# Substitutions in an antibody Fv against the molybdopterin synthase sulfur carrier subunit

The target was the molybdopterin synthase sulfur carrier subunit from Microbotryomycetes.

Target sequence: MNVLQITLLFFASVRTSLPSEPYSTTVSLPSDPTPYPISLLRQHLIEQVYPGNQEFKQALLKSAWSVDEEMVDESDEQRVMLKGGEIVCPIPPVSGG

Starting Fv, with heavy (HC) and light (LC) chains each numbered sequentially: VH: EVQLVQSGAEVKKPGESLKISCKGSGYTITVILIGWVRQMPGKGLEWMGLIMPVNSDTEYSPSFQGQVTISADKSITTAYLQWSSLKASDTAMYYCARMNLKMLGPFDSWGQGTLVTVSS VL: DIVMTQTPLSSPVTLGQPASISCRSSQSLVDSNGRTLLSWLQQRPGQPPRLLIYEVSKLLSGVPDRFSGSGAGTDFTLKISRVEAEDVGVYYCMQNLQLPYTFGGGTKVEIK

Backbone model:
Amino acid sequence: MNVLQITLLFFASVRTSLPSEPYSTTVSLPSDPTPYPISLLRQHLIEQVYPGNQEFKQALLKSAWSVDEEMVDESDEQRVMLKGGEIVCPIPPVSGG
Amino acid sequence: EVQLVQSGAEVKKPGESLKISCKGSGYTITVILIGWVRQMPGKGLEWMGLIMPVNSDTEYSPSFQGQVTISADKSITTAYLQWSSLKASDTAMYYCARMNLKMLGPFDSWGQGTLVTVSS
Amino acid sequence: DIVMTQTPLSSPVTLGQPASISCRSSQSLVDSNGRTLLSWLQQRPGQPPRLLIYEVSKLLSGVPDRFSGSGAGTDFTLKISRVEAEDVGVYYCMQNLQLPYTFGGGTKVEIK
């Protein structure tokens, strides 16, 4: 089975919402659909990769995506496809001070 | 091609404030990370911290936490390094550099440096 | 903090001869995905640092192939197969596995 993988980078409230406060991890994408639309990624992370973490869920739901250093407009998420090998980063909003 | 252009050399007295800049150009990416590196005269390199201008997320080396402020303007093209009260020990060359996320964080583009001289 | 130790402090070489620079980290630089996050920088006299090599052995575009990097885990080496006059300067290893990023103390390559 060919498992497509991406690299997630974590910053700010997304990073601190995880117990080890990691800067990065590798995530295997579900094999269906291929290529994988980024619009499915939040739910996959919340439910399968980091289940039961309410703080992570809240931080991730407020975050925009970036793929390979480019911001993804929320309206484009269903059209942005992950093929494996991408650097994907949830970008949380600026915190108040 | 990522290019970083820093503000010019500064000669200051202890106690004065200073804000130096690093302006980026030559790229179309919207998520850029800028690190600041100090090089004291005749010494090696020290990582001071970084900023992601798009959301102003900052990280500081513990050695520099509380000693400087790293910021960026809202256009995401310029990062700043700032002292509220300079000390003679702040005399150094200061570089900004782009941290390349596709390479997992090395500094692949460097500014020309800003020499800061603080003398009583 | 990850401590990076370079040897030698100075490497005087005859033009056309090889140079070898060693870097040791206080802990493994291998990330959870098996990638080793060790980079090499060159600083020519009066110039800013320049990235030569990332991920131990990957040369940046435009870096001459007389430069090579090797190593694993905690022990790394930069080699210049035939030193040229333009190679004079200080070389630094750097780890980019975790913050704060840390540098080796530098190795001065000079022509004798």

All structures and effects on binding described here were predicted by computation, not measured.

## Round 1: HC R98N and HC L104F

In CDR-H3, HC R98 formed a salt bridge with target E69, while HC L104 grazed target T7 and I87. Together, HC R98N and HC L104F were predicted to compromise affinity severely, and both were dropped. No reliable pose emerged. Losing the charge pair was a plausible cause, but so was the bulkier phenylalanine.

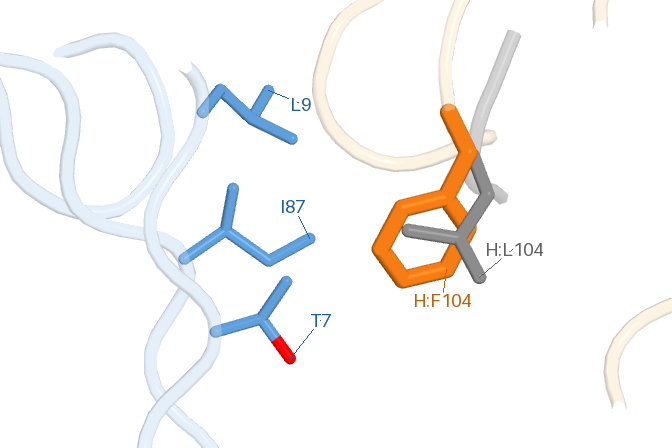
HC L104F near target T7, L9 and I87, with the old side chain gray, the new one orange and target residues blue. These views use one predicted model apiece and draw its polar contacts as dashes; some don't hold up in repeat predictions, and the text doesn't count them.

## Round 2: HC V31H

HC V31 in CDR-H1 lay against target E69 and M71 and shared a backbone hydrogen bond with E69. Grafting HC V31H onto the starting design loosened its modelled grip. The complex could not be placed with confidence; perhaps an imidazole fitted poorly so close to the paired backbones.

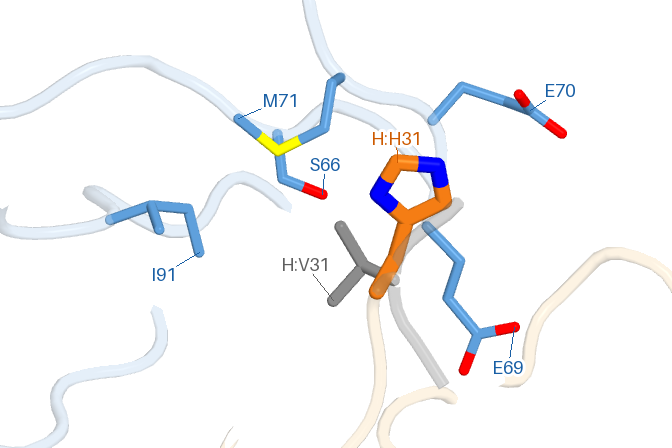
HC V31H with target S66, E69, E70, M71 and I91.

## Round 3: HC N55Q

HC N55 in CDR-H2 touched target I91 and hydrogen-bonded to the backbone of target P92. In predicted binding, HC N55Q underperformed the starting design. Its pose was uncertain, but an extra methylene may have carried the amide past its partner.

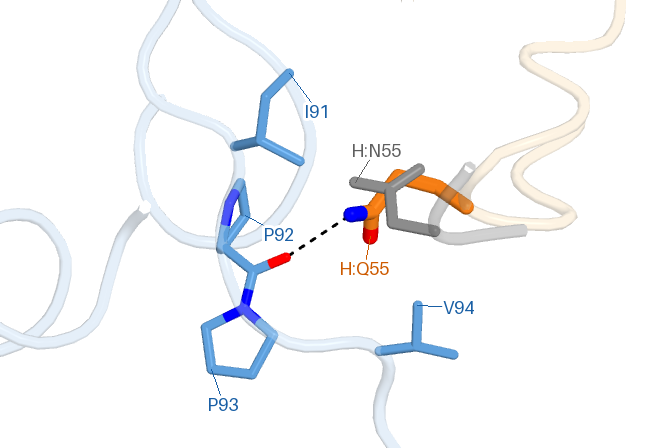
HC N55Q beside target I91 through V94.

## Round 4: HC N55W

HC N55W put an indole in place of the same amide beside target I91 and P92. The prediction classed it as affinity-reducing, again without a dependable pose. Both larger replacements suggested a need for a compact polar residue, and asparagine stayed.

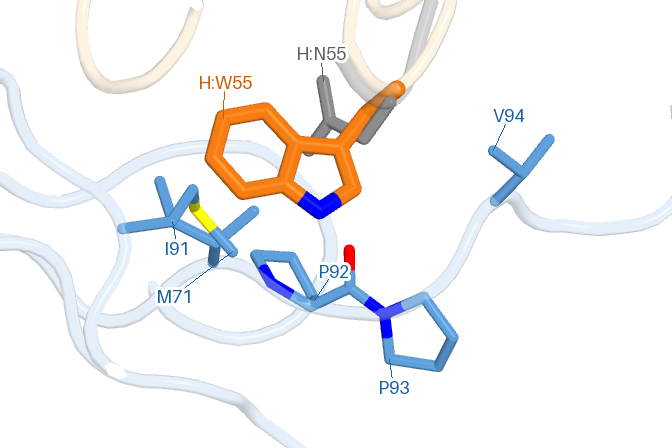
HC N55W laid onto the earlier design's pose, with target M71 and I91 through V94.

## Round 5: HC L101M and LC L97Y

HC L101 in CDR-H3 contacted target L9 and E69, its backbone hydrogen-bonding to the latter; LC L97 in CDR-L3 had no steady partner. With HC L101M and LC L97Y, one would expect tighter binding than at the start, and both were carried forward.

Methionine kept the old contacts and reached target C89, while tyrosine brushed target Y23. Elsewhere, LC Y101 and the HC L104 backbone gained hydrogen bonds to Y23, HC L50 met target F11, and LC N33 lost its hydrogen bond to target T26. The interface seemed to have resettled, though neither substitution could be credited alone.

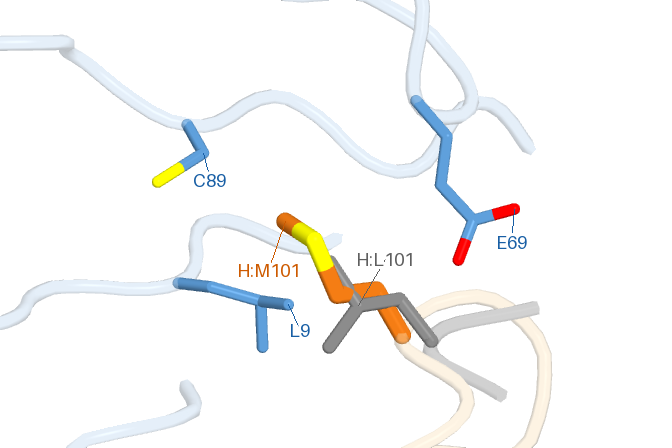
HC L101M with target L9, E69 and C89.

## Round 6: HC I32T and HC K102L

HC I32 in CDR-H1 made no consistent target contact, whereas HC K102 in CDR-H3 rested against target D68 and E69. The HC I32T and HC K102L pair sharply reduced predicted affinity and gave no trustworthy pose. Removing a positive charge beside two carboxylates could explain this, although threonine might also have disturbed its own loop.

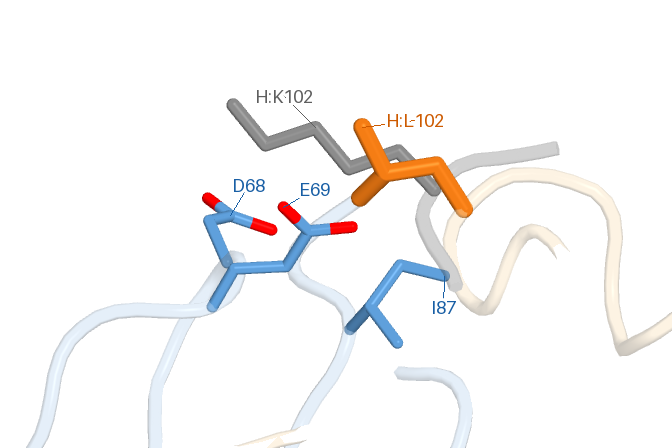
HC K102L with target D68, E69 and I87.

## Round 7: LC Y101F

LC Y101 in CDR-L3 both packed against and hydrogen-bonded to target Y23. Introducing LC Y101F into the best design so far greatly improved its computed grip, and the substitution was kept.

The ring still met Y23, while HC L104 gained packing with target I87 and LC S32 a hydrogen bond to target T26. The hydroxyl may have cost more to bury than its hydrogen bond repaid.

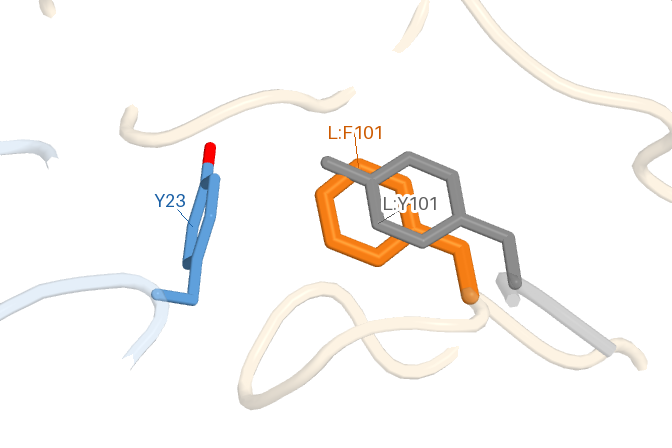
LC Y101F beside target Y23.

## Round 8: HC L33H and LC F101M

HC L33 in CDR-H1 leaned on target F11, and LC F101 on target Y23. With HC L33H and LC F101M, predicted binding paralleled the best design so far, so neither was adopted.

Both new residues kept those partners. HC E59 and HC M101 picked up F11, but M101 lost target C89 and HC K102 lost target E69. Methionine, nonpolar like phenylalanine, may have sufficed against Y23.

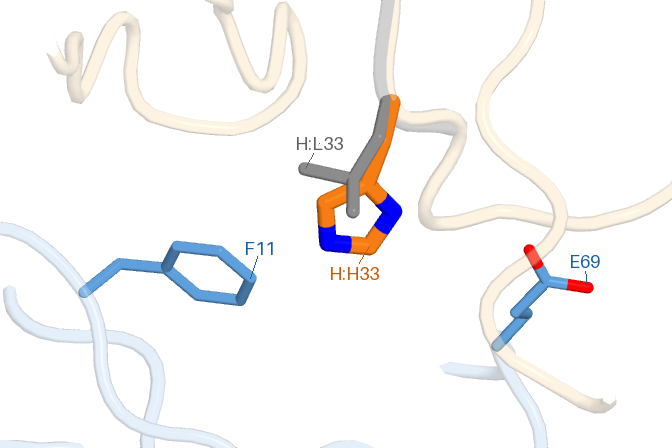
HC L33H with target F11 and E69.

## Round 9: LC S32D

LC S32 in CDR-L1 hydrogen-bonded to target T26. LC S32D was computed to be affinity-enhancing and joined the design.

Aspartate packed against and hydrogen-bonded to both target T25 and T26, also engaging the T26 backbone, while HC I29 lost touch with target E70. The carboxylate probably suited this strand because its two oxygens could accept several hydrogen bonds.

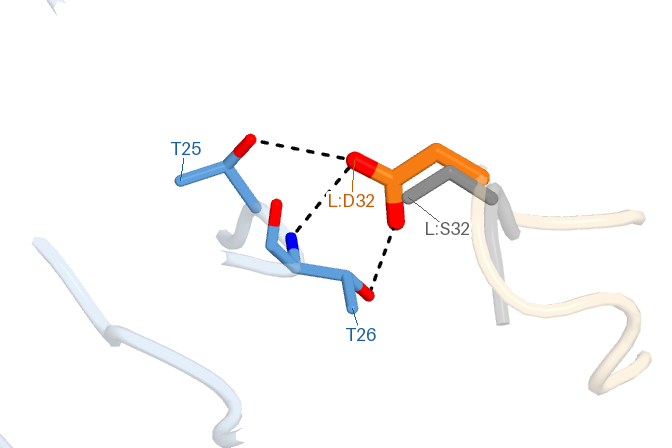
LC S32D with target T25 and T26.

## Round 10: HC M101L

HC M101L restored leucine where methionine touched target L9, E69 and C89. One would expect this variant to bind about as tightly as the best design so far, and methionine stayed.

Leucine traded C89 for target F11 and preserved the backbone bond to E69. Either hydrophobic residue seemed adequate, hinting that LC L97Y had mattered in round 5, although the background had since changed.

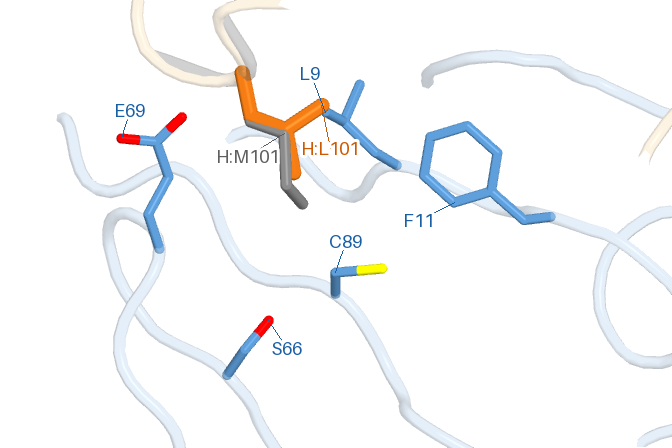
HC M101L among target L9, F11, S66, E69 and C89.

## Round 11: HC L33V

HC L33V shortened a side chain lying against target F11. The substitution left predicted affinity about the same and was not retained. Valine made no steady target contact, so this one appeared dispensable, perhaps because HC L50 and HC M52 also covered F11.

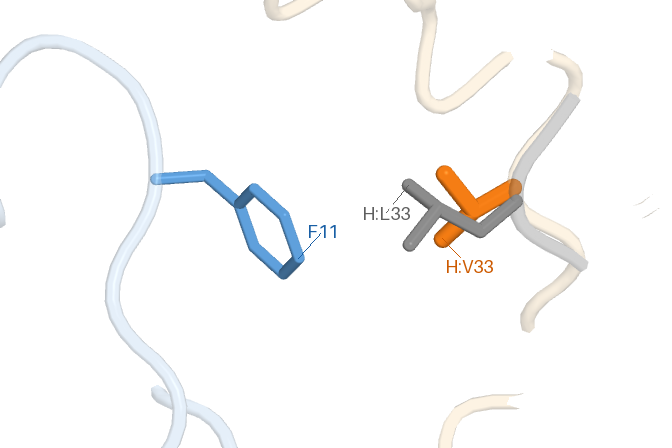
HC L33V near target F11.

## Round 12: LC N96I

LC N96 in CDR-L3 only skimmed target Y23. Adding LC N96I to the best design so far loosened its modelled grip drastically.

Isoleucine skimmed Y23 too, but HC T30 lost its hydrogen bonds to target E70, and LC D32 its packing with target T25. The local contacts did not explain the loss; asparagine may have supported the loop's shape.

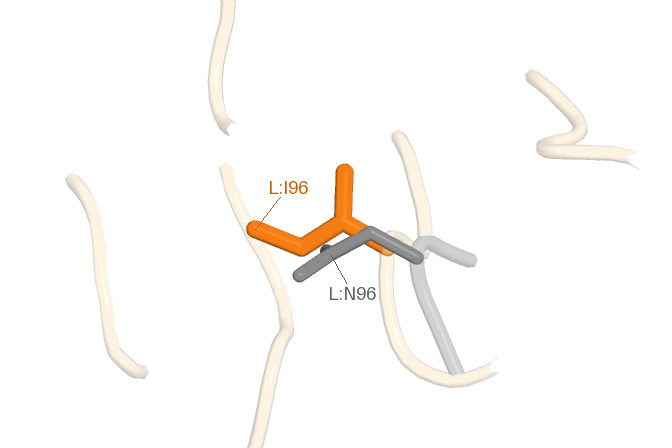
LC N96I, with no target residue close enough to be drawn.

## Round 13: HC T30L and LC D32N

HC T30 in CDR-H1 hydrogen-bonded along target E69, E70 and M71, while LC D32 held target T25 and T26. The variant carrying HC T30L and LC D32N fell far short of the best design so far in predicted binding.

Leucine made only glancing contact with E69 and E70, and HC L104 lost its packing with target I87. Asparagine kept the hydrogen bonds but not the T25 packing. The vanished threonine network seemed the likelier cause, though it was not tested alone.

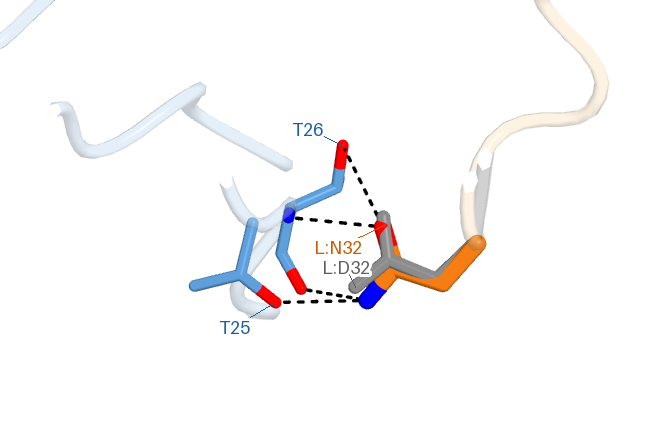
LC D32N with target T25 and T26.

## Round 14: HC I29H

HC I29 in CDR-H1 sat against target E69. HC I29H came out affinity-neutral in the prediction and was set aside. Histidine kept that contact and added packing and a hydrogen bond with target E70. Lost packing between HC V31 and target S66, and between LC D32 and target T25, may have offset the gain.

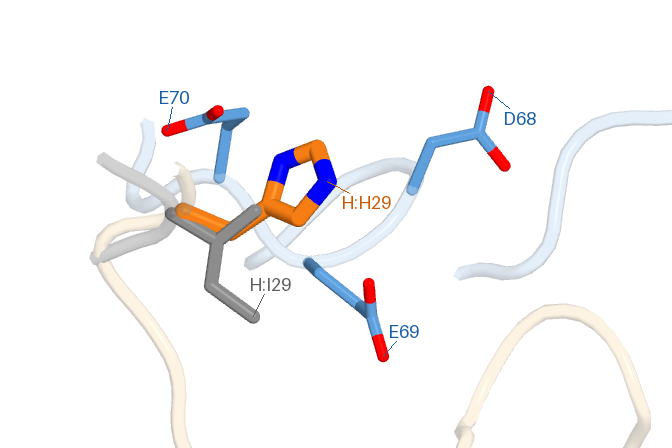
HC I29H with target D68, E69 and E70.

## Round 15: LC R35Q

LC R35 in CDR-L1 lay against target T7 and hydrogen-bonded to it. One would expect LC R35Q to bind much more weakly than the best design so far.

Glutamine found no steady partner. LC N33 regained a hydrogen bond to target T26, but LC D32 lost one, along with its packing against target T25. Arginine's reach, and possibly its charge, seemed to keep this loop seated.

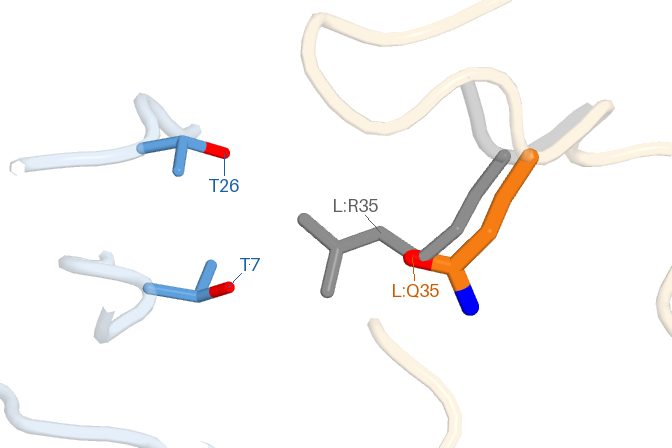
LC R35Q with target T7 and T26.

## Round 16: HC V31T

HC V31 now touched target S66, E69 and M71, and HC V31T exchanged one methyl for a hydroxyl. The substitution was predicted to compromise affinity, so valine remained.

Threonine hydrogen-bonded to S66 but lost M71. HC I29 also left E69, and HC T30 lost backbone bonds to target E69 and E70. Together with round 2, this suggested a preference for a small nonpolar side chain.

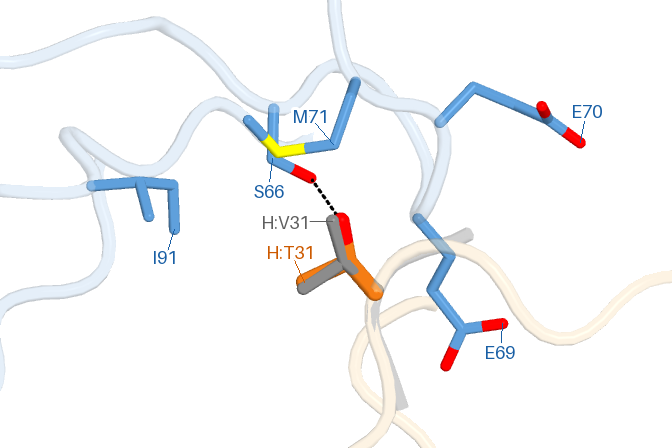
HC V31T with target S66, E69, E70, M71 and I91.

## The final design and what the target wants

The best design overall carried HC L101M, LC S32D, LC L97Y and LC Y101F. It was predicted to bind far better than the start, with a confidently modelled interface.

Final sequence: VH: EVQLVQSGAEVKKPGESLKISCKGSGYTITVILIGWVRQMPGKGLEWMGLIMPVNSDTEYSPSFQGQVTISADKSITTAYLQWSSLKASDTAMYYCARMNMKMLGPFDSWGQGTLVTVSS VL: DIVMTQTPLSSPVTLGQPASISCRSSQSLVDDNGRTLLSWLQQRPGQPPRLLIYEVSKLLSGVPDRFSGSGAGTDFTLKISRVEAEDVGVYYCMQNYQLPFTFGGGTKVEIK

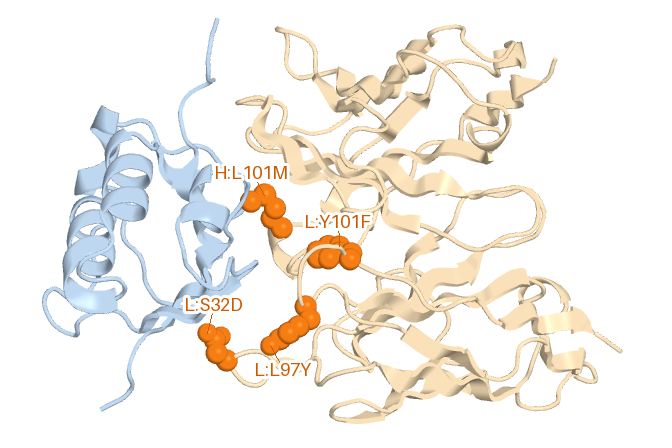
The final complex, with the target pale blue, the binder pale orange and side chains that differ from the start as orange spheres.

Around the target's acidic D68–M71 loop, the predictions favored a hydrogen-bonding threonine at HC 30, a small nonpolar valine at HC 31, and positive charges at HC 98 and HC 102, although the threonine and both charges were only replaced in paired substitutions. Along the target's strands, they favored aspartate at LC 32 for T25 and T26, arginine at LC 35 for T7, and methionine or leucine at HC 101 for L9. Target Y23 was better served by a nonpolar residue at LC 101 than by tyrosine, and target P92 by the compact asparagine at HC 55.

HC 29 and HC 33 tolerated the changes tried. The predictions argued against enlarging HC 55, making HC 31 polar, shortening LC R35 or putting isoleucine at LC 96. They also cautioned against judging by hydrogen bonds alone, since the largest computed gain came from removing a hydroxyl that was making one.